The target was Protein FAM136A-like, from Mesangiospermae.

Target sequence: MDHFAAAEEQLASQRLRQKLEEVNAAAQTNLAPVQDHVNYTLQKAYFKCAYECFDRSRRQDEITNCVENCSIPLSNVQQTFENEMAQFQVSYPVFM

Starting nanobody: EVQLVESGGGVVQPGGSLRLSCAASGFPLLLHIAYWYRQAAGIERELIASIMSKVNIKYVDSVKGRFTISRDNSENTMYLQMNSLRAEDTGLYYCASRDLFDSFYPNGPIYWGQGTLVTVSS

Co-folded model of the target and the binder:
């Protein structure tokens, strides 16, 4: 067993993980105001949409389906964000 | 109190089918991103499917075309229909979720079930 080669790989992997954590922390710090604004805007839009689903002439199952549809724009934004983050993670492979 | 409870696991032969259920309580599941994970013995838990809305459903490649995730909001329950099961699908299956309105920067699931065991063997 080559203890020096294994130790060098462990140190390199540790440095890479530390750099990735630093990049993620900086990204969170810089994106937090935008994320907060997007979250506020989407929540407000969702609840306005859901509020308008309630109508005494509708059956409860019609109201439930209407409210479910109000989440589609939020899920589209979330899916786009997750797709972009997944591509970022693939571009920074973890060396072991 | 927030809870996720899986059911529907069991023993099935290769090529068989199972339907898993994940009943949520304490919150409306339609306001969450809901996930199915699985964990085979000796390996890390892996994401296999997620549902953010009826139009935003994702699968990993190994289950595409065989597994179908769905949600019944009137029962506050998510399902995983598993068809054409293979030996490598054996494992502990977890449902998990997080609030749809949470941060868009990468957050994993916050809430987890206890898991339901699926064994595919002849």
């Amino acid at each position: 067993m080559d203890h020096f080669a294994a130790a060098e790989e462990q140190l390199a992997s540790q440095r890479l993980r530390q750099k990735l954590e630093e990049v993620n922390a900086a990204a969170q710090t810089n994106l937090a105001p935008v994320q907060d604004h997007v979250n506020y805007t989407l929540q407000k839009a969702y609840f306005k949409c859901a509020y308008e689903c309630f109508d005494r002439s509708r059956r409860q199952d019609e109201i439930t389906n209407c409210v479910e549809n109000c989440s589609i724009p939020l899920s589209n934004v979330q899916q786009t964000f997750e797709n972009e983050m997944a591509q970022f993670q693939v571009s920074y492979p973890v060396f072991m | 109190e927030v809870q996720l409870v899986e059911s529907g696991g069991g023993v099935v032969q290769p090529g068989g089918s199972l339907r898993l259920s994940c009943a949520a309580s304490g919150f409306p599941l339609l306001l969450h991103i809901a996930y199915w994970y699985r964990q085979a013995a000796g390996i890390e838990r892996e994401l296999i499917a997620s549902i953010m809305s009826k139009v935003n459903i994702k699968y990993v490649d190994s289950v595409k075309g065989r597994f179908t995730i769905s949600r019944d909001n009137s029962e506050n329950t998510m399902y995983l229909q598993m068809n054409s099961l293979r030996a490598e699908d054996t494992g502990l299956y977890y449902c998990a979720s997080r609030d749809l309105f949470d941060s868009f920067y990468p957050n994993g699931p916050i809430y987890w079930g206890q898991g339901t065991l699926v064994t595919v063997s002849s």

None of these binders was made or tested; all structures and binding effects are predictions.

## Round 1: L100R/Y105R

In the binder's CDR3, Leu100 lay against target Leu74, and Tyr105 against target Ala27, Gln28 and Met85. For the L100R/Y105R variant, predicted affinity declined. Its placement was uncertain, but charges probably suited these largely nonpolar contacts poorly.

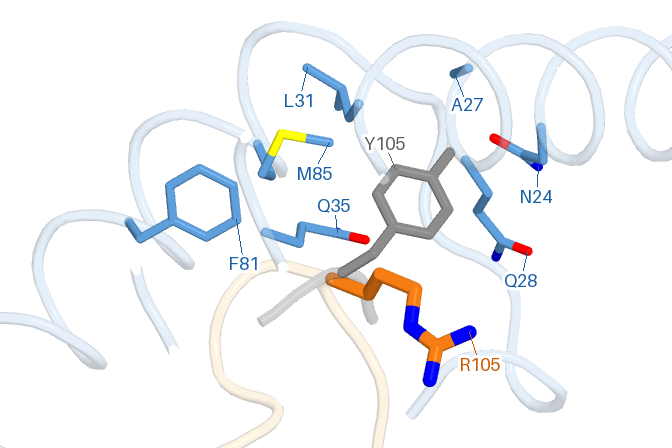
Y105R near target Ala27, Gln28 and Met85, with the old side chain gray, the new one orange and target residues blue. Dashes in these pictures mark polar contacts in a single prediction; the text goes by what most predictions agree on, which may be fewer bonds.

## Round 2: L30I

Leu30 in CDR1 only grazed target Tyr46 and Ser71. The L30I variant showed essentially unchanged predicted binding and was set aside. No reliable pose emerged, though such light contact plausibly tolerated either isomer.

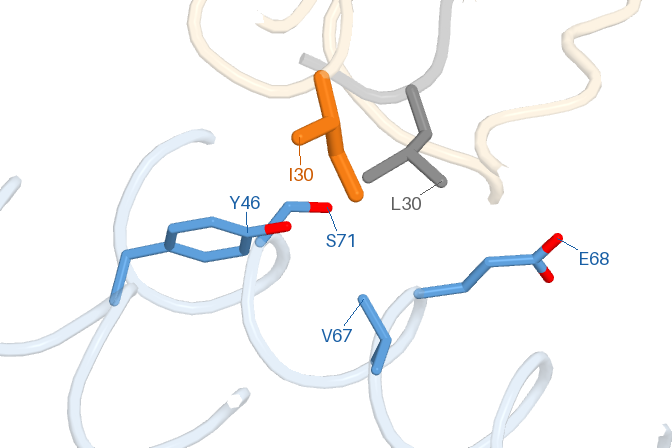
L30I beside target Tyr46, Val67, Glu68 and Ser71.

## Round 3: Y105F/P106A

Binder Tyr105 met target Ala27, Gln28 and Met85, while neighboring Pro106 had no consistent partner. With Y105F/P106A, the binder was predicted to hold about as tightly as the incumbent, which stayed. The geometry was unresolved, but neither the hydroxyl nor the proline seemed essential at this stage.

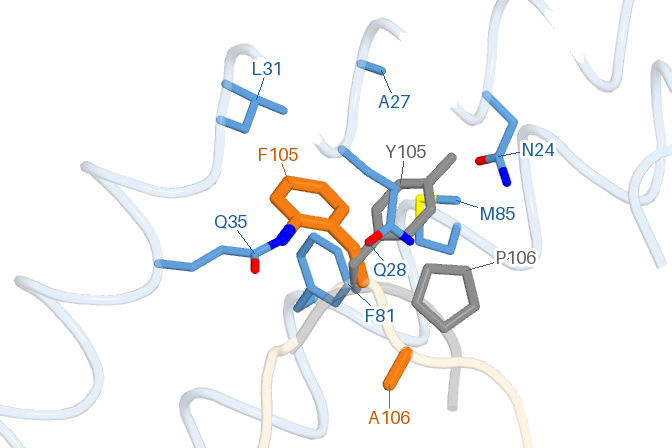
Y105F/P106A near target Ala27, Gln28 and Met85.

## Round 4: K58H/F101T

Binder Lys58 brushed target Gln79, Glu82 and Asn83, and binder Phe101 rested on target Gln43, Tyr46 and Leu74. For K58H/F101T, computed affinity fell, with no dependable pose. Losing the aromatic ring was a plausible cause, though neither swap was tried alone.

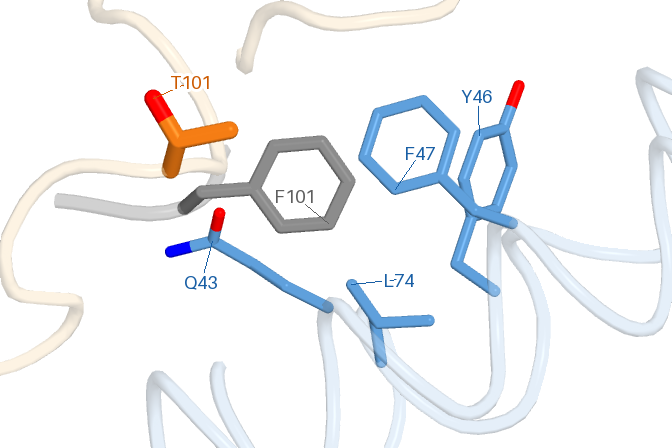
F101T laid onto the incumbent's pose, with target Gln43, Tyr46, Phe47 and Leu74.

## Round 5: S53R/N56Q

In CDR2, Ser53 touched target Ile72, both Ser53 and Asn56 hydrogen-bonded to target Ser75, and Asn56 also bonded to target Asn76. The S53R/N56Q variant showed reduced predicted binding. It could not be placed reliably; longer side chains may have disrupted these short-range bonds.

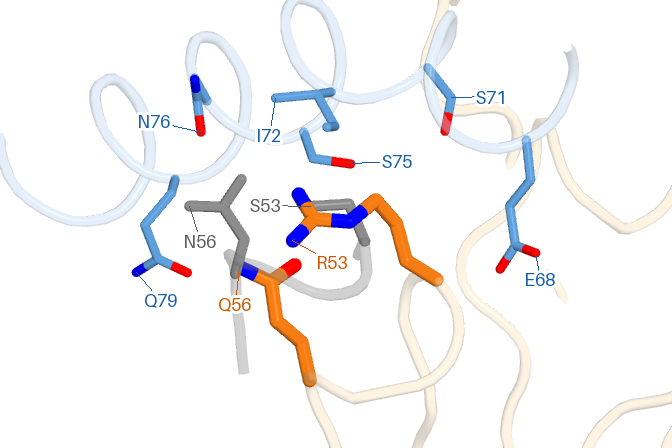
S53R/N56Q near target Ile72, Ser75 and Asn76.

## Round 6: R98L

Arg98 in CDR3 formed a salt bridge with target Glu82. With R98L, the binder was predicted to bind more tightly and became the incumbent.

Leu98 only skimmed target Val94, but the whole pose shifted. Binder Tyr35 gained contact with Val94, and binder Leu30 with target Val67 and Glu68. Meanwhile, binder Met52 left target Gln79, and binder Tyr105 left target Gln28 and Met85. The benefit probably came from this reseating, with a smaller, uncharged residue better suited to the target's hydrophobic terminal loop.

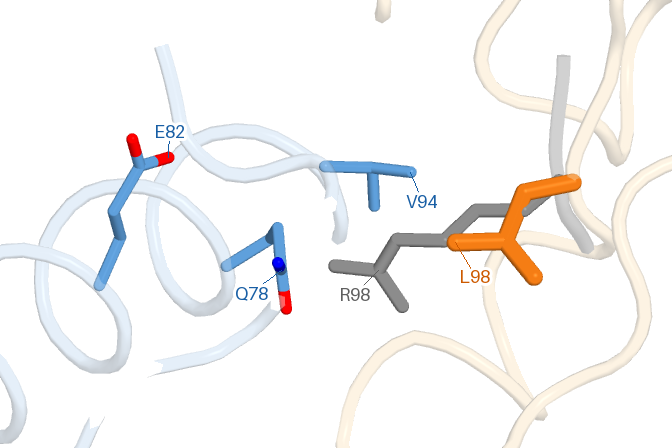
R98L with target Gln78, Glu82 and Val94.

## Round 7: N56S/L98M

Binder Asn56 now lightly touched target Ser75, Asn76 and Gln79, as binder Leu98 did target Val94. For N56S/L98M, predicted affinity declined. Ser56 grazed Ser75 and Met98 reached target Pro93, but binder Ser53 lost its contacts with target Ile72 and Ser75. That disturbance of CDR2 may have outweighed new contacts at target Glu68 and Ser71.

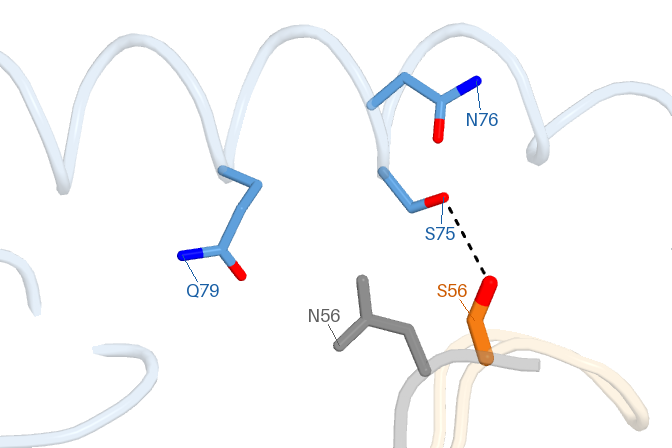
N56S beside target Ser75, Asn76 and Gln79.

## Round 8: Y105R/P106F

Binder Tyr105 now lay along target Gln35 and Asn39 and hydrogen-bonded to Asp36, while binder Pro106 met target Gln28 and Tyr92. The Y105R/P106F variant showed weaker modelled binding.

Arg105 formed a salt bridge with Asp36, and Phe106 contacted target Ala27, Gln28, Leu31 and Met85. However, binder Leu47 and Lys58 lost target Met96, and binder Leu30 lost target Val67, suggesting that local gains came at the expense of the wider fit.

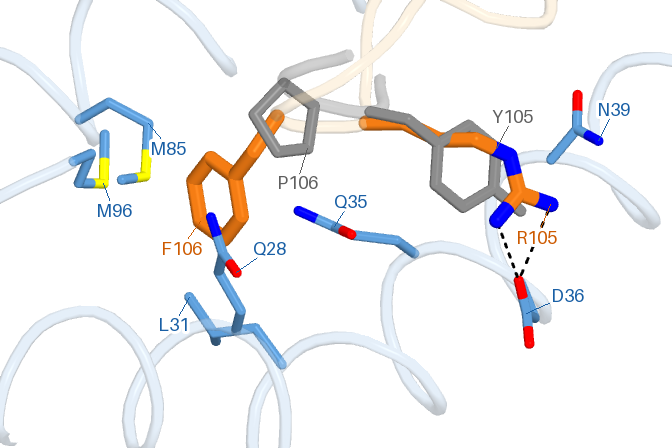
Y105R/P106F with target Gln28, Leu31, Asp36 and Met85.

## Round 9: Y105T

This swap shortened binder Tyr105, the partner of target Gln35, Asp36 and Asn39. With Y105T, the binder was predicted to bind more loosely. Thr105 made only glancing contact with target Gln35, Tyr92 and Pro93, and binder Phe104 lost its backbone hydrogen bond to Tyr92. Threonine was probably too short to replace the ring.

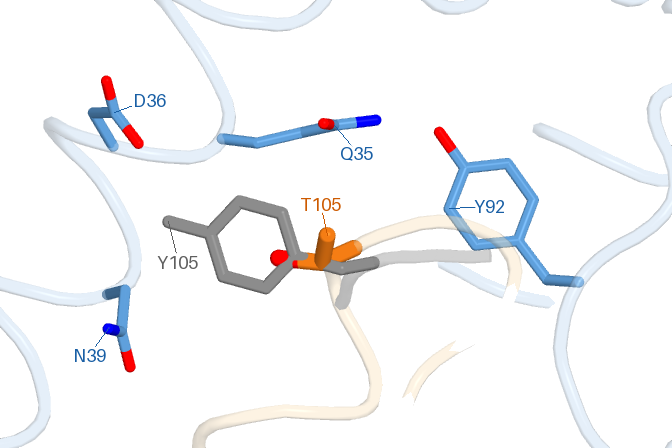
Y105T near target Gln35, Asp36, Asn39 and Tyr92.

## Round 10: N56D

Binder Asn56 sat loosely against target Ser75, Asn76 and Gln79. For N56D, computed affinity dropped. Asp56 settled against Ser75, but binder Ser103 lost a hydrogen bond to target Gln78, and binder Leu30 lost target Val67. Desolvating a charge may have been costly; the local contacts did not explain the distant losses.

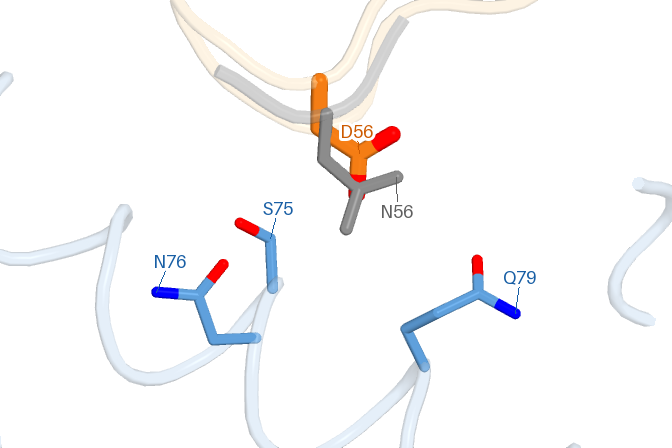
N56D beside target Ser75, Asn76 and Gln79.

## Round 11: N56Y

Here a ring replaced binder Asn56, next to target Ser75, Asn76 and Gln79. The N56Y variant showed greatly reduced predicted binding. No trustworthy pose was found, but tyrosine may have been too bulky beside this helix.

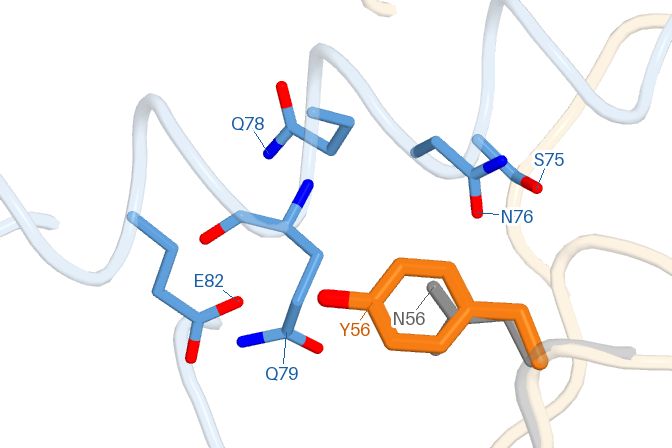
N56Y laid onto the incumbent's pose, near target Ser75, Asn76 and Gln79.

## Round 12: S53P

Binder Ser53 touched target Ile72 and hydrogen-bonded to target Ser75. With S53P, the binder was predicted to bind far more loosely. Its placement was unclear, but proline lacks the hydroxyl and restricts the backbone, so it could have both broken that bond and distorted CDR2.

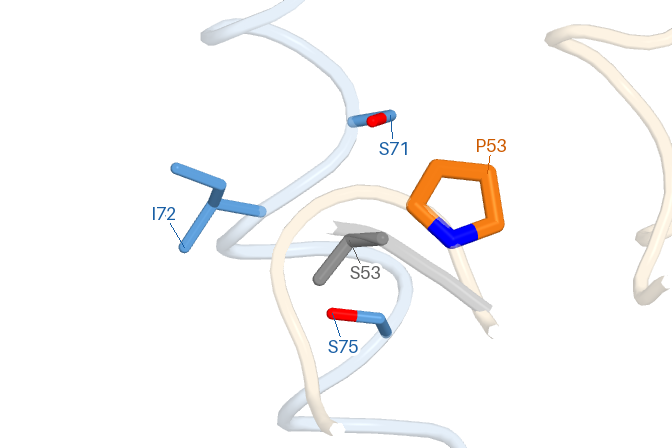
S53P laid onto the incumbent's pose, with target Ser71, Ile72 and Ser75.

## Round 13: Y35V/S50W

Binder Tyr35 leaned on target Val94, and binder Ser50 just reached target Met96. For Y35V/S50W, predicted affinity fell sharply, leaving no convincing pose. Valine may have opened a gap, tryptophan may have crowded the target's loop, or both.

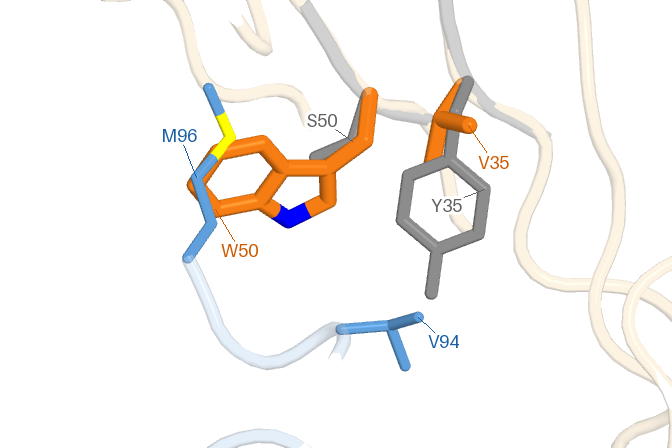
Y35V/S50W laid onto the incumbent's pose, with target Val94 and Met96.

## Round 14: Y105R

Arginine was now tried alone in place of binder Tyr105, which contacted target Gln35, Asp36 and Asn39. The Y105R variant showed reduced computed binding. Arg105 paired with Asp36, but the ring's packing disappeared, as did the backbone hydrogen bond from binder Phe104 to target Tyr92. A salt bridge apparently could not replace the aromatic fit.

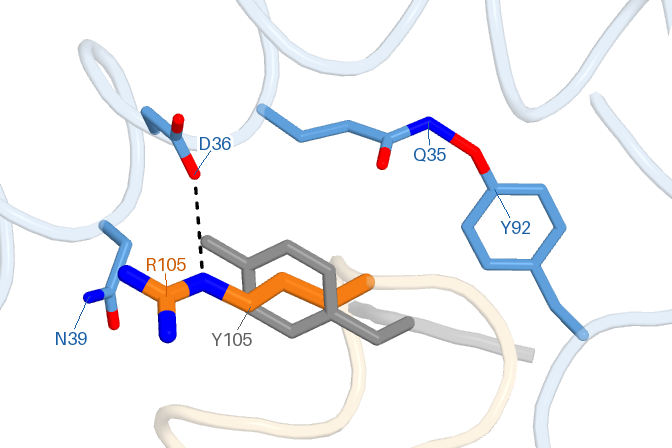
Y105R with target Gln35, Asp36, Asn39 and Tyr92.

## Round 15: L30I/S53N

Binder Leu30 contacted target Val67 and Glu68, and binder Ser53 engaged target Ile72 and Ser75. With L30I/S53N, the binder was predicted to hold more tightly, and both swaps joined R98L in the incumbent.

Both new residues kept those partners, and Asn53 added hydrogen bonds to target Ser71, including its backbone. Binder Arg71 gained a salt bridge to target Glu68, while binder Phe101 and Phe104 reached target Phe47 and Leu74, respectively. In exchange, binder Met52 and Leu100 lost target Gln78, and binder Lys58 lost a salt bridge to target Glu82. The amide's extra bonding seemed the likelier cause, although L30I had been tried alone only before the pose shifted.

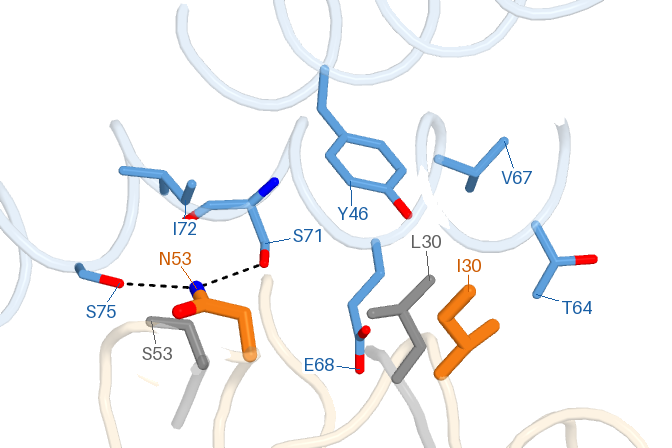
L30I/S53N with target Val67, Glu68, Ser71, Ile72 and Ser75.

## Round 16: M52F/L100M

Binder Met52 touched target Ser75, and binder Leu100 sat against target Tyr46 and Leu74. For M52F/L100M, predicted affinity improved, and both swaps were carried forward.

Phe52 spread across target Ser71, Leu74, Ser75 and Gln78, while Met100 kept leucine's partners and added Ser71. Binder Lys58 regained its salt bridge to target Glu82. A broad ring beside a flexible chain probably covered this helix face more fully, though their contributions were not separated.

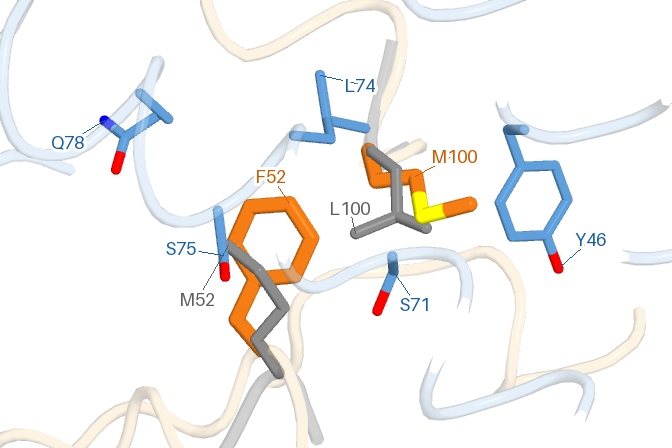
M52F/L100M with target Tyr46, Ser71, Leu74, Ser75 and Gln78.

## Round 17: I30L/V55A

Binder Ile30 contacted target Val67 and Glu68, and binder Val55 met target Ile72. The I30L/V55A variant showed about the same predicted binding, so the incumbent stayed. Leu30 only brushed target Tyr46, Thr64 and Val67, but Ala55 still reached Ile72, and binder Lys54 gained a backbone hydrogen bond to Glu68. These small changes may have cancelled out.

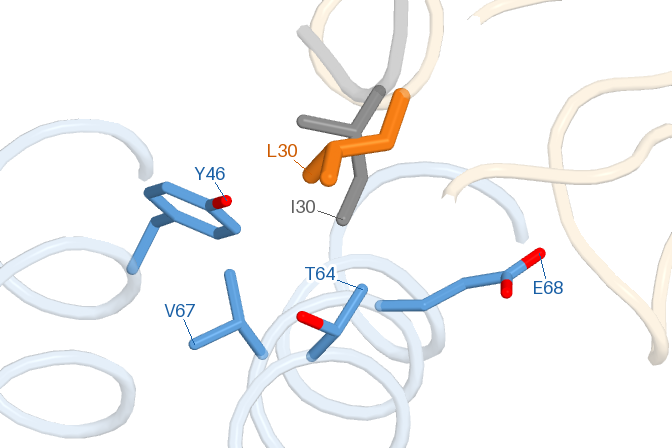
I30L near target Tyr46, Thr64, Val67 and Glu68.

## The final design

The best design came from round 16 and carried L30I/M52F/S53N/R98L/L100M. Its predicted binding was far better than the start's, with moderate confidence in the modelled interface.

Final sequence: EVQLVESGGGVVQPGGSLRLSCAASGFPLILHIAYWYRQAAGIERELIASIFNKVNIKYVDSVKGRFTISRDNSENTMYLQMNSLRAEDTGLYYCASLDMFDSFYPNGPIYWGQGTLVTVSS

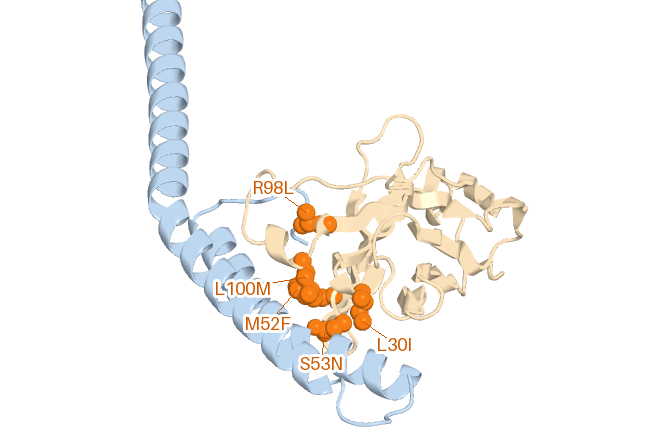
The final complex, with the target pale blue, the binder pale orange and side chains that differ from the start as orange spheres.

## What this target wants

The predictions favored hydrophobic cover around target Tyr46 and Leu74, supplied by binder Phe52, Met100 and Phe101. Binder Phe104, never varied, spanned target helices from Val38 and Leu42 to Val77 and Phe81. Small, neutral hydrogen-bonding residues suited CDR2, with Asn53 and Asn56 facing the helix around target Ser71 and Ser75. Binder Tyr105 offered both a ring and a hydrogen bond near target Asp36, while binder Tyr35 and Leu98 suited the loop at target Val94. Binder positions 30 and 55 tolerated modest aliphatic swaps.

On the binder, the predictions disfavored proline at 53, a ring or negative charge at 56, threonine at 105, and arginine at 98 or 105, even when it formed a salt bridge.